User: The target is a DUF4183 domain-containing protein from Priestia, possibly just one domain of it: MATTSLLYVTSSDGEKLEYTDSDASPNSETNEILSPSEVSYINLFINGMIQPQSNYTVEKGKLVLNEPLEETTPIVLQFIIIN
The starting binder is a nanobody: EVQLAESGGGLVEPGGSLRLSCAASGRDLIRHIHGWGRQAPGKQRELVATILGHFLTIYVDSVKGRFTISRDNAKNTVYLQMNSLKPEDTAVYYCNAIVLLDGGTPAESWGQGTQVTVSS

Modelled complex:
Amino acid sequence: MATTSLLYVTSSDGEKLEYTDSDASPNSETNEILSPSEVSYINLFINGMIQPQSNYTVEKGKLVLNEPLEETTPIVLQFIIIN
Amino acid sequence: EVQLAESGGGLVEPGGSLRLSCAASGRDLIRHIHGWGRQAPGKQRELVATILGHFLTIYVDSVKGRFTISRDNAKNTVYLQMNSLKPEDTAVYYCNAIVLLDGGTPAESWGQGTQVTVSS
Repeated sequence: MATTSLLYVTSSDGEKLEYTDSDASPNSETNEILSPSEVSYINLFINGMIQPQSNYTVEKGKLVLNEPLEETTPIVLQFIIIN
Repeated sequence: EVQLAESGGGLVEPGGSLRLSCAASGRDLIRHIHGWGRQAPGKQRELVATILGHFLTIYVDSVKGRFTISRDNAKNTVYLQMNSLKPEDTAVYYCNAIVLLDGGTPAESWGQGTQVTVSS
């Protein structure tokens, strides 16, 4: 059984709730936000803290948070693929 | 039983250093150790440091510049190097992992903890 992890990395501007492929930082492993149907599982880390799935929504090319974050807060989506 | 095994805690003087280790043992469930938390007496557990992917690291402000998290992927082991320790760092330190239960559902798991005491 093999497990692959891909990271999409961005940070908050202090106001916005929606993040798209164009928001990916250069230290991301992927600049594409994958849909839940394309991967085995998705984790969201905000400032290093894993988030319950009720706190956000992911669809292809878009991450939506339920509330805005302080400016510069690191945001990481981890896409896990299990073969 | 599947367990996360923390080690490396102890008693140290202010300004000293410790290196914590966390490794997974037991059953065939998959584990992804990704961080360290700590719980001081009378407080809730807080995350201290997270490592994701190859080199993406995130620290709580109170430990930035003093603590370094790292991973040895071949051993599935995560380390926390703690330098310039202060009495405020006294806590039980727990490693944190995402494990995949039967059926592929992720669940957060914490180890039993290792005591770090910073006192003169």
What is the site like?

Reply: Mostly β-strand. The target's strands supply T3, S5, L7, V9, Y41, N43, F45, P74, V76, Q78, I80 and I82, a loop adds N47, G48, M49 and I50, and Q53 lies in a helix. Numbering runs sequentially along each chain, with no antibody scheme. Every structure and outcome here is a computed prediction, not a measurement. Each variant is compared with the template, the best design so far.

User: What happens with I30V in CDR1 and L56S in CDR2?

Reply: The starting nanobody has no reliable placement on the target, so neither old residue has known partners. The variant ranks lower. It too is unplaced, leaving no contacts to explain why.

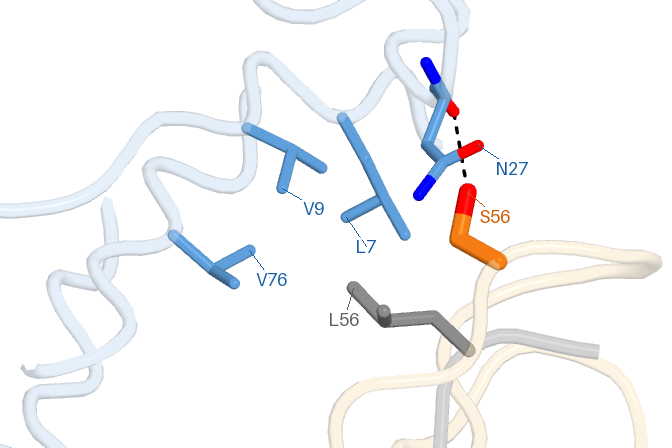
L56S near target L7, V9 and V76, with old side chains gray, new ones orange and target residues blue, as in all close-ups. Only one of the repeated predictions is pictured each time, with dashes for its possible hydrogen bonds; the text goes by what most predictions agree on, which may be fewer bonds.

User: And I98V with P106L, both in CDR3?

Reply: Again the original contacts are unknown. This pair comes out behind in the prediction, and its position is too uncertain to suggest a cause.

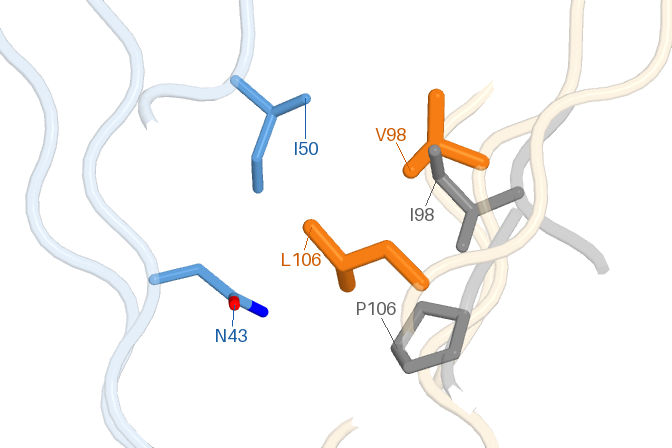
P106L and I98V near target N43 and I50, with the old binder overlaid on the new pose.

User: What about I58F in CDR2 with G104H in CDR3?

Reply: Neither old residue has a defined partner. The variant ranks higher and becomes the template. The nanobody now has a clear pose, with F58 against target N47, G48, P74 and V76, while H104 makes no consistent contact. A flat ring suits that shallow, partly nonpolar patch and may anchor the binder, though neither mutation appears alone.

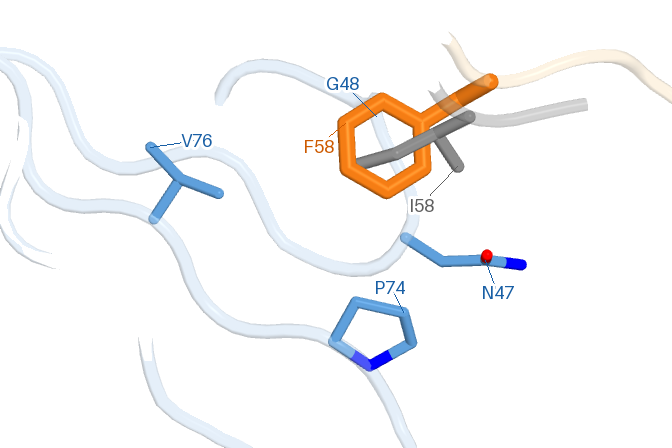
I58F with target N47, G48, P74 and V76.

User: Suppose three histidines change: H32L, H34F and H54E.

Reply: In CDR1, H32 hydrogen-bonds to target Y41 and H34 rests on target F45. In CDR2, H54 grazes target E29. The trio is predicted to destabilize the complex, and the pose becomes uncertain. Leucine cannot make that hydrogen bond, and E54 could repel the target's glutamate, but these possible costs cannot be separated.

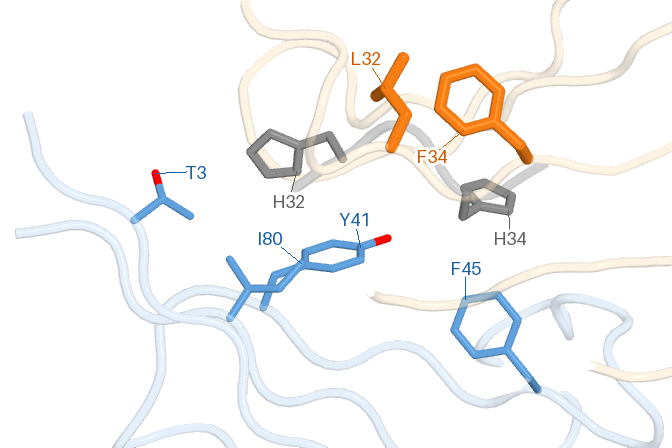
H32L and H34F near target T3, Y41, F45 and I80.

User: How does L52I fare?

Reply: L52, in CDR2, lies against target F45 and V76. Isoleucine is predicted to bind more tightly and is kept. It holds both partners and also reaches target L7 and Q78. The two side chains are the same size, so branching closer to the backbone probably fits this hydrophobic surface better.

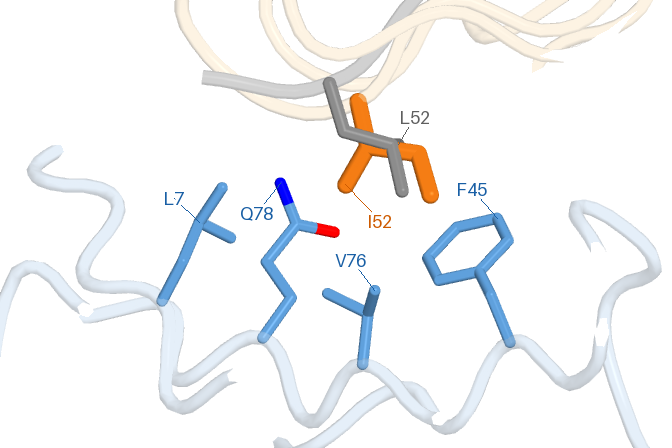
L52I among target L7, F45, V76 and Q78.

User: And G53I, next door?

Reply: The binder's G53 just brushes target S5, L7 and Q78. The variant falls far behind in the prediction and loses its defined pose. There may be no room for a bulky side chain so near the target's strands, or the loop may need a backbone shape that glycine allows.

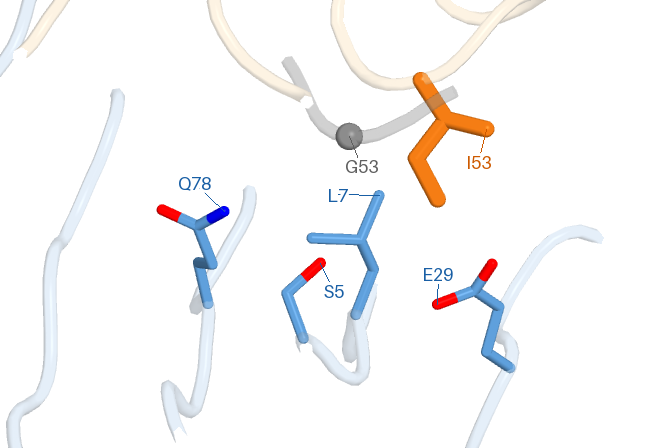
G53I near target S5, L7, E29 and Q78.

User: What do I30S and H32E do in CDR1?

Reply: I30 has no regular partner, while H32 leans on target Y41 and hydrogen-bonds to it. Together the mutations are expected to enhance affinity, and both enter the template. S30 meets target I82, and E32 hydrogen-bonds to target Q78, whose amide is a natural donor for a carboxylate. The binder's R31 loses its hold on target T3, but framework L47 gains target M49 and F55 gains target L7. The whole fit seems to adjust, so the credit cannot be divided.

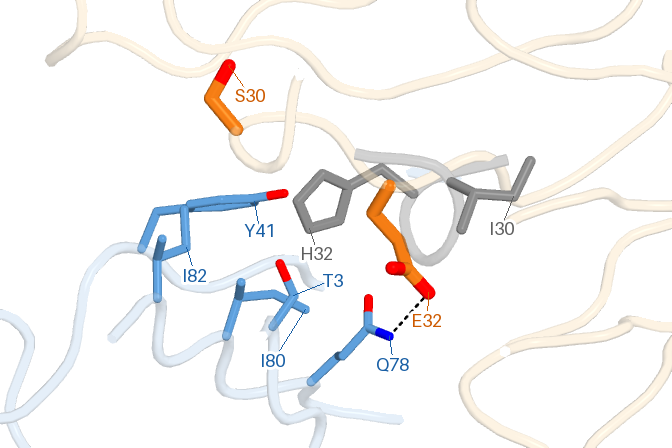
H32E and I30S with target T3, Y41, Q78, I80 and I82.

User: What about P106E alone?

Reply: P106 sits against target Y41 and Q53. Glutamate ranks lower. It hydrogen-bonds to Q53 but gives up Y41, and the binder's I98 loses Y41 too. In this template, the new bond apparently does not repay the lost packing.

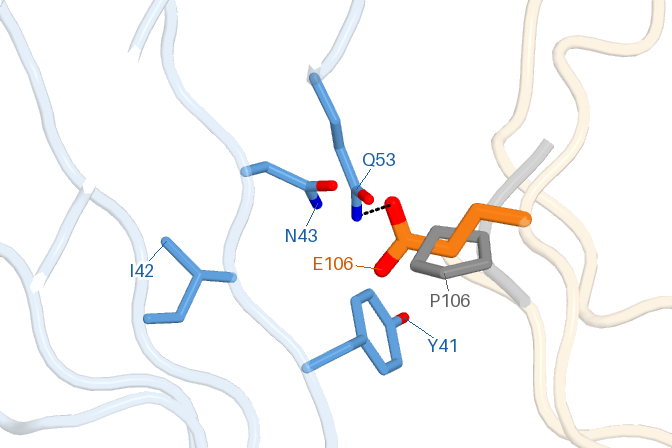
P106E near target Y41, N43 and Q53.

User: And P106E combined with I98L and G103I?

Reply: Besides the proline's contacts, this CDR3 set affects I98, which touches target Y41, N43 and I50. G103 has no lasting partner. Weaker binding is predicted. L98 keeps only I50, E106 merely skims Y41, I103 finds no partner, and the binder's F55 leaves target L7. Thinner packing around Y41 is a plausible cause.

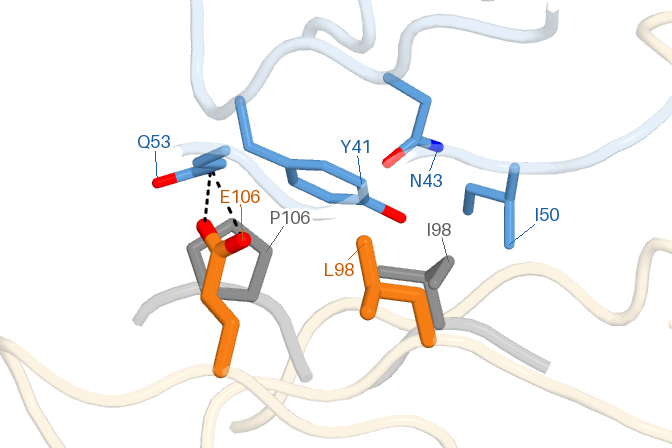
I98L and P106E with target Y41, N43, I50 and Q53.

User: What does I98L do by itself?

Reply: From the same contacts with target Y41, N43 and I50, it comes out behind in the prediction. Leucine again retains only I50, which suggests that isoleucine's particular shape spans these residues better.

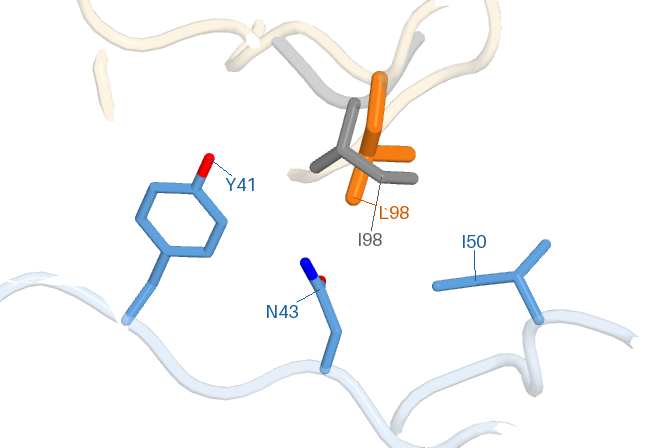
I98L with target Y41, N43 and I50.

User: How about L100I with P106L?

Reply: Both CDR3 residues lie against target Y41, and P106 also meets Q53. The pair is expected to reduce affinity. I100 only grazes target Y41, I80 and I82, and L106 only grazes N43 and I50. The binder's I98 also loses Y41, and its T50 loses target F45. Firm contacts become glancing ones, so hydrophobicity alone seems insufficient here.

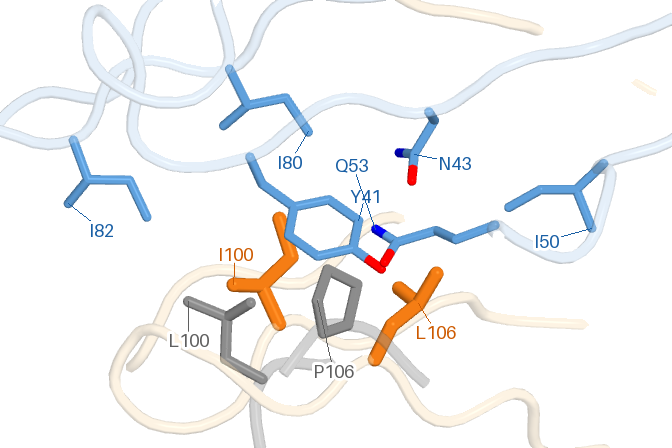
P106L and L100I near target Y41, N43, I50, Q53, I80 and I82.

User: What if CDR2 takes T50S, I52L and F58Q?

Reply: T50 touches target F45 and G48 and hydrogen-bonds to the G48 backbone. I52 covers target L7, F45, V76 and Q78, and F58 covers N47, G48, P74 and V76. The variant ranks much lower, with no dependable pose. Removing a methyl group, reshaping I52 and replacing a ring with a polar amide probably erodes the central packing, in unknown shares.

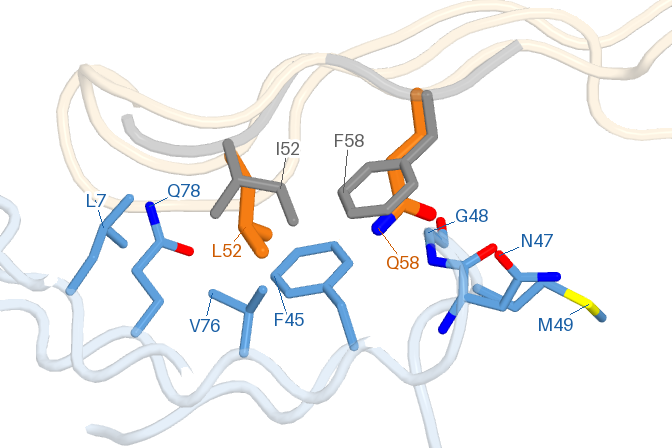
I52L and F58Q near target L7, F45, N47, G48 and V76, with the variant overlaid on the earlier design's pose.

User: And D28F and L29V in CDR1, together with P106E?

Reply: D28 has no consistent contact, L29 brushes target M1 and T3, and P106 still rests on target Y41 and Q53. This combination comes out ahead in the prediction, and all three carry forward. V29 settles against target I82, E106 hydrogen-bonds to Q53, and F28 finds no partner. The binder's E32 adds packing with target Q78, while F55 leaves target L7 and E29. Since P106E alone ranks lower, the gain likely depends on the CDR1 mutations, perhaps through V29.

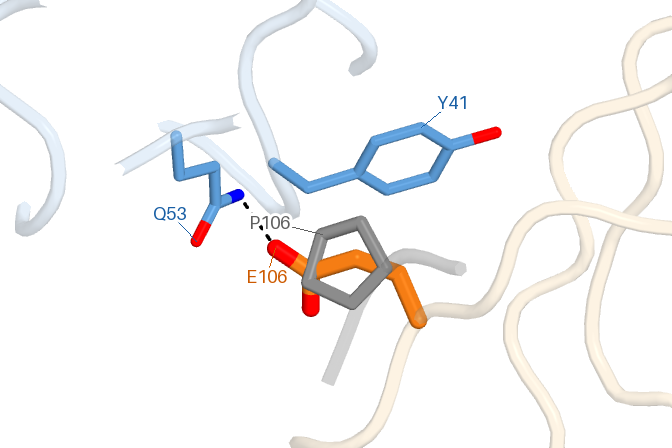
P106E with target Y41 and Q53.

User: What of E32S, I52W and F58Y?

Reply: E32 lies along target Q78 and hydrogen-bonds to it, while I52 and F58 cover their patches on either side of target V76. The set is predicted to destabilize the complex severely, and no clear pose survives. Serine may be too short for Q78, tryptophan too large, or tyrosine's hydroxyl hard to accommodate. This variant cannot distinguish them.

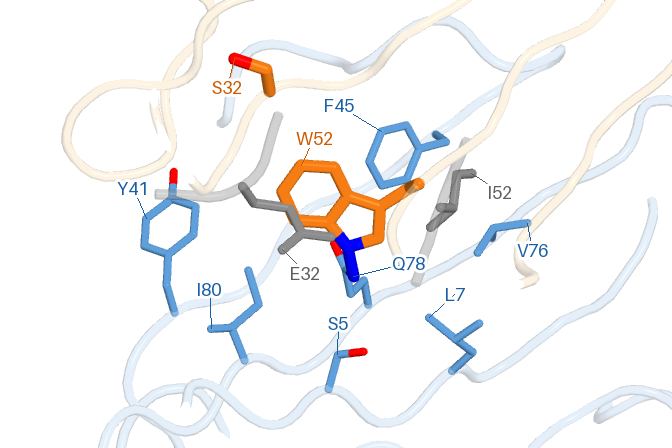
I52W and E32S near target L7, Y41, F45, V76 and Q78.

User: Does D102S matter?

Reply: D102, in CDR3, has no stable contact with the target. The prediction is essentially unchanged, so the template stays. Serine is equally unengaged, and although the binder's F55 regains target L7 and E29, that brings no evident benefit.

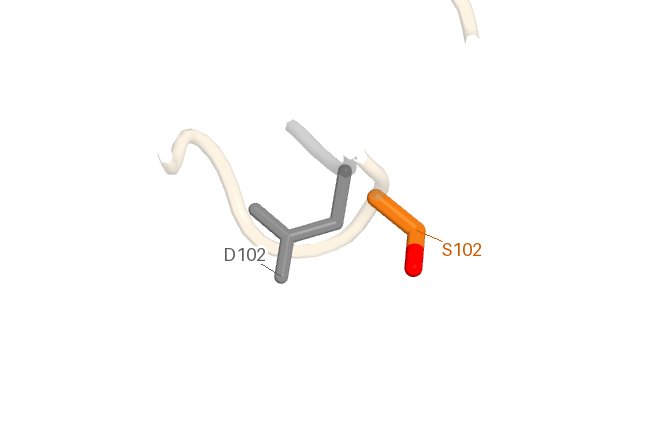
D102S, with no target residue close enough to draw.

User: And F55N in CDR2?

Reply: In the current template, F55 holds no target residue consistently. Asparagine is predicted to stabilize the complex and is adopted. It has no regular partner either, so contacts do not explain the gain. A small polar residue may simply suit an exposed loop position.

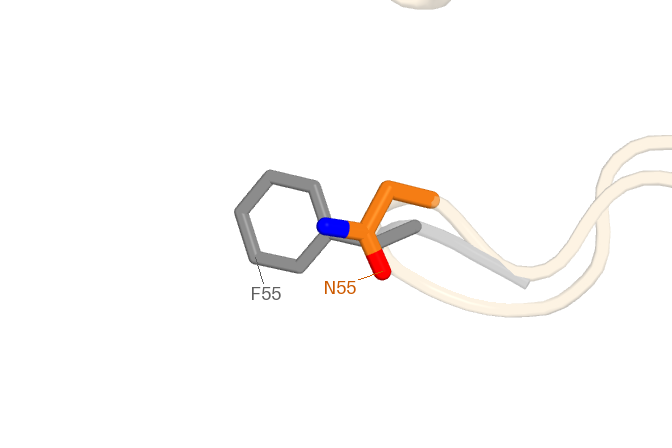
F55N, with no target residue near enough to show.

User: How does I98L fare in this template?

Reply: Here I98 touches target Y41 and I50. Leucine is predicted to bind much more weakly. It keeps Y41 but loses I50, as does the binder's H34. Each time leucine appears here it covers less of the target, again pointing to shape.

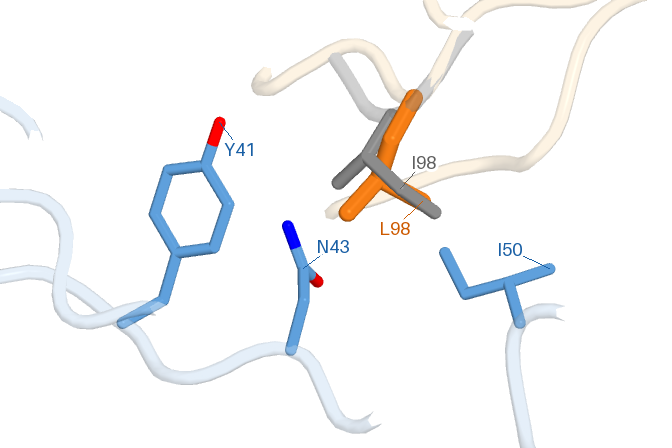
I98L beside target Y41, N43 and I50.

User: Which design is best overall?

Reply: The template carrying D28F, L29V, I30S, H32E, L52I, F55N, I58F, G104H and P106E. It ranks far above the start, with a confidently predicted interface.

Its sequence is: EVQLAESGGGLVEPGGSLRLSCAASGRFVSREIHGWGRQAPGKQRELVATIIGHNLTFYVDSVKGRFTISRDNAKNTVYLQMNSLKPEDTAVYYCNAIVLLDGHTEAESWGQGTQVTVSS

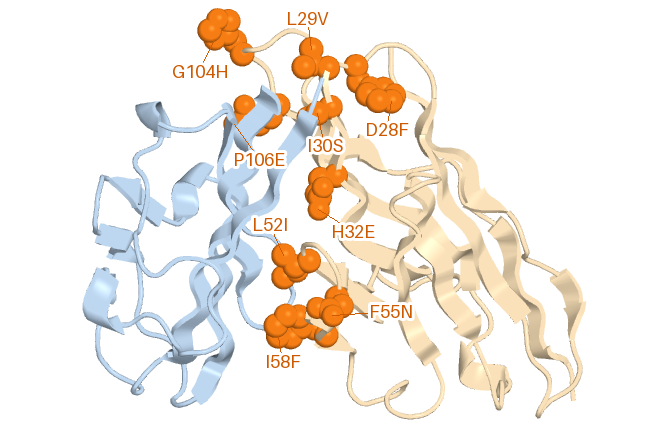
The final complex, with the target pale blue, the binder pale orange and side chains that differ from the start as orange spheres.

User: So what does this target want from a binder?

Reply: The predictions favor closely fitted hydrophobic packing from CDR2: isoleucine at 52 over target L7, F45, V76 and Q78, and phenylalanine at 58 over N47, G48, P74 and V76. The binder's L56 adds cover for target L7 and V76, its T50 bonds to the target's G48 backbone, and its H34 and L47 meet target F45, I50 and M49.

In CDR3, they favor isoleucine at 98 between target Y41 and I50, with L100 also against Y41. In CDR1, the modest side chains of V29 and S30 meet target I82, E32 accepts a hydrogen bond from target Q78. Glutamate at 106 bonds to target Q53, but appears in a higher-ranking design only alongside the mutations at 28 and 29. Position 55 prefers asparagine to phenylalanine, while 102 tolerates aspartate or serine.

The clearest things to avoid are a bulky residue at binder position 53 and leucine at 98. Combinations that disturb 52 and 58 together also fare very badly in the predictions.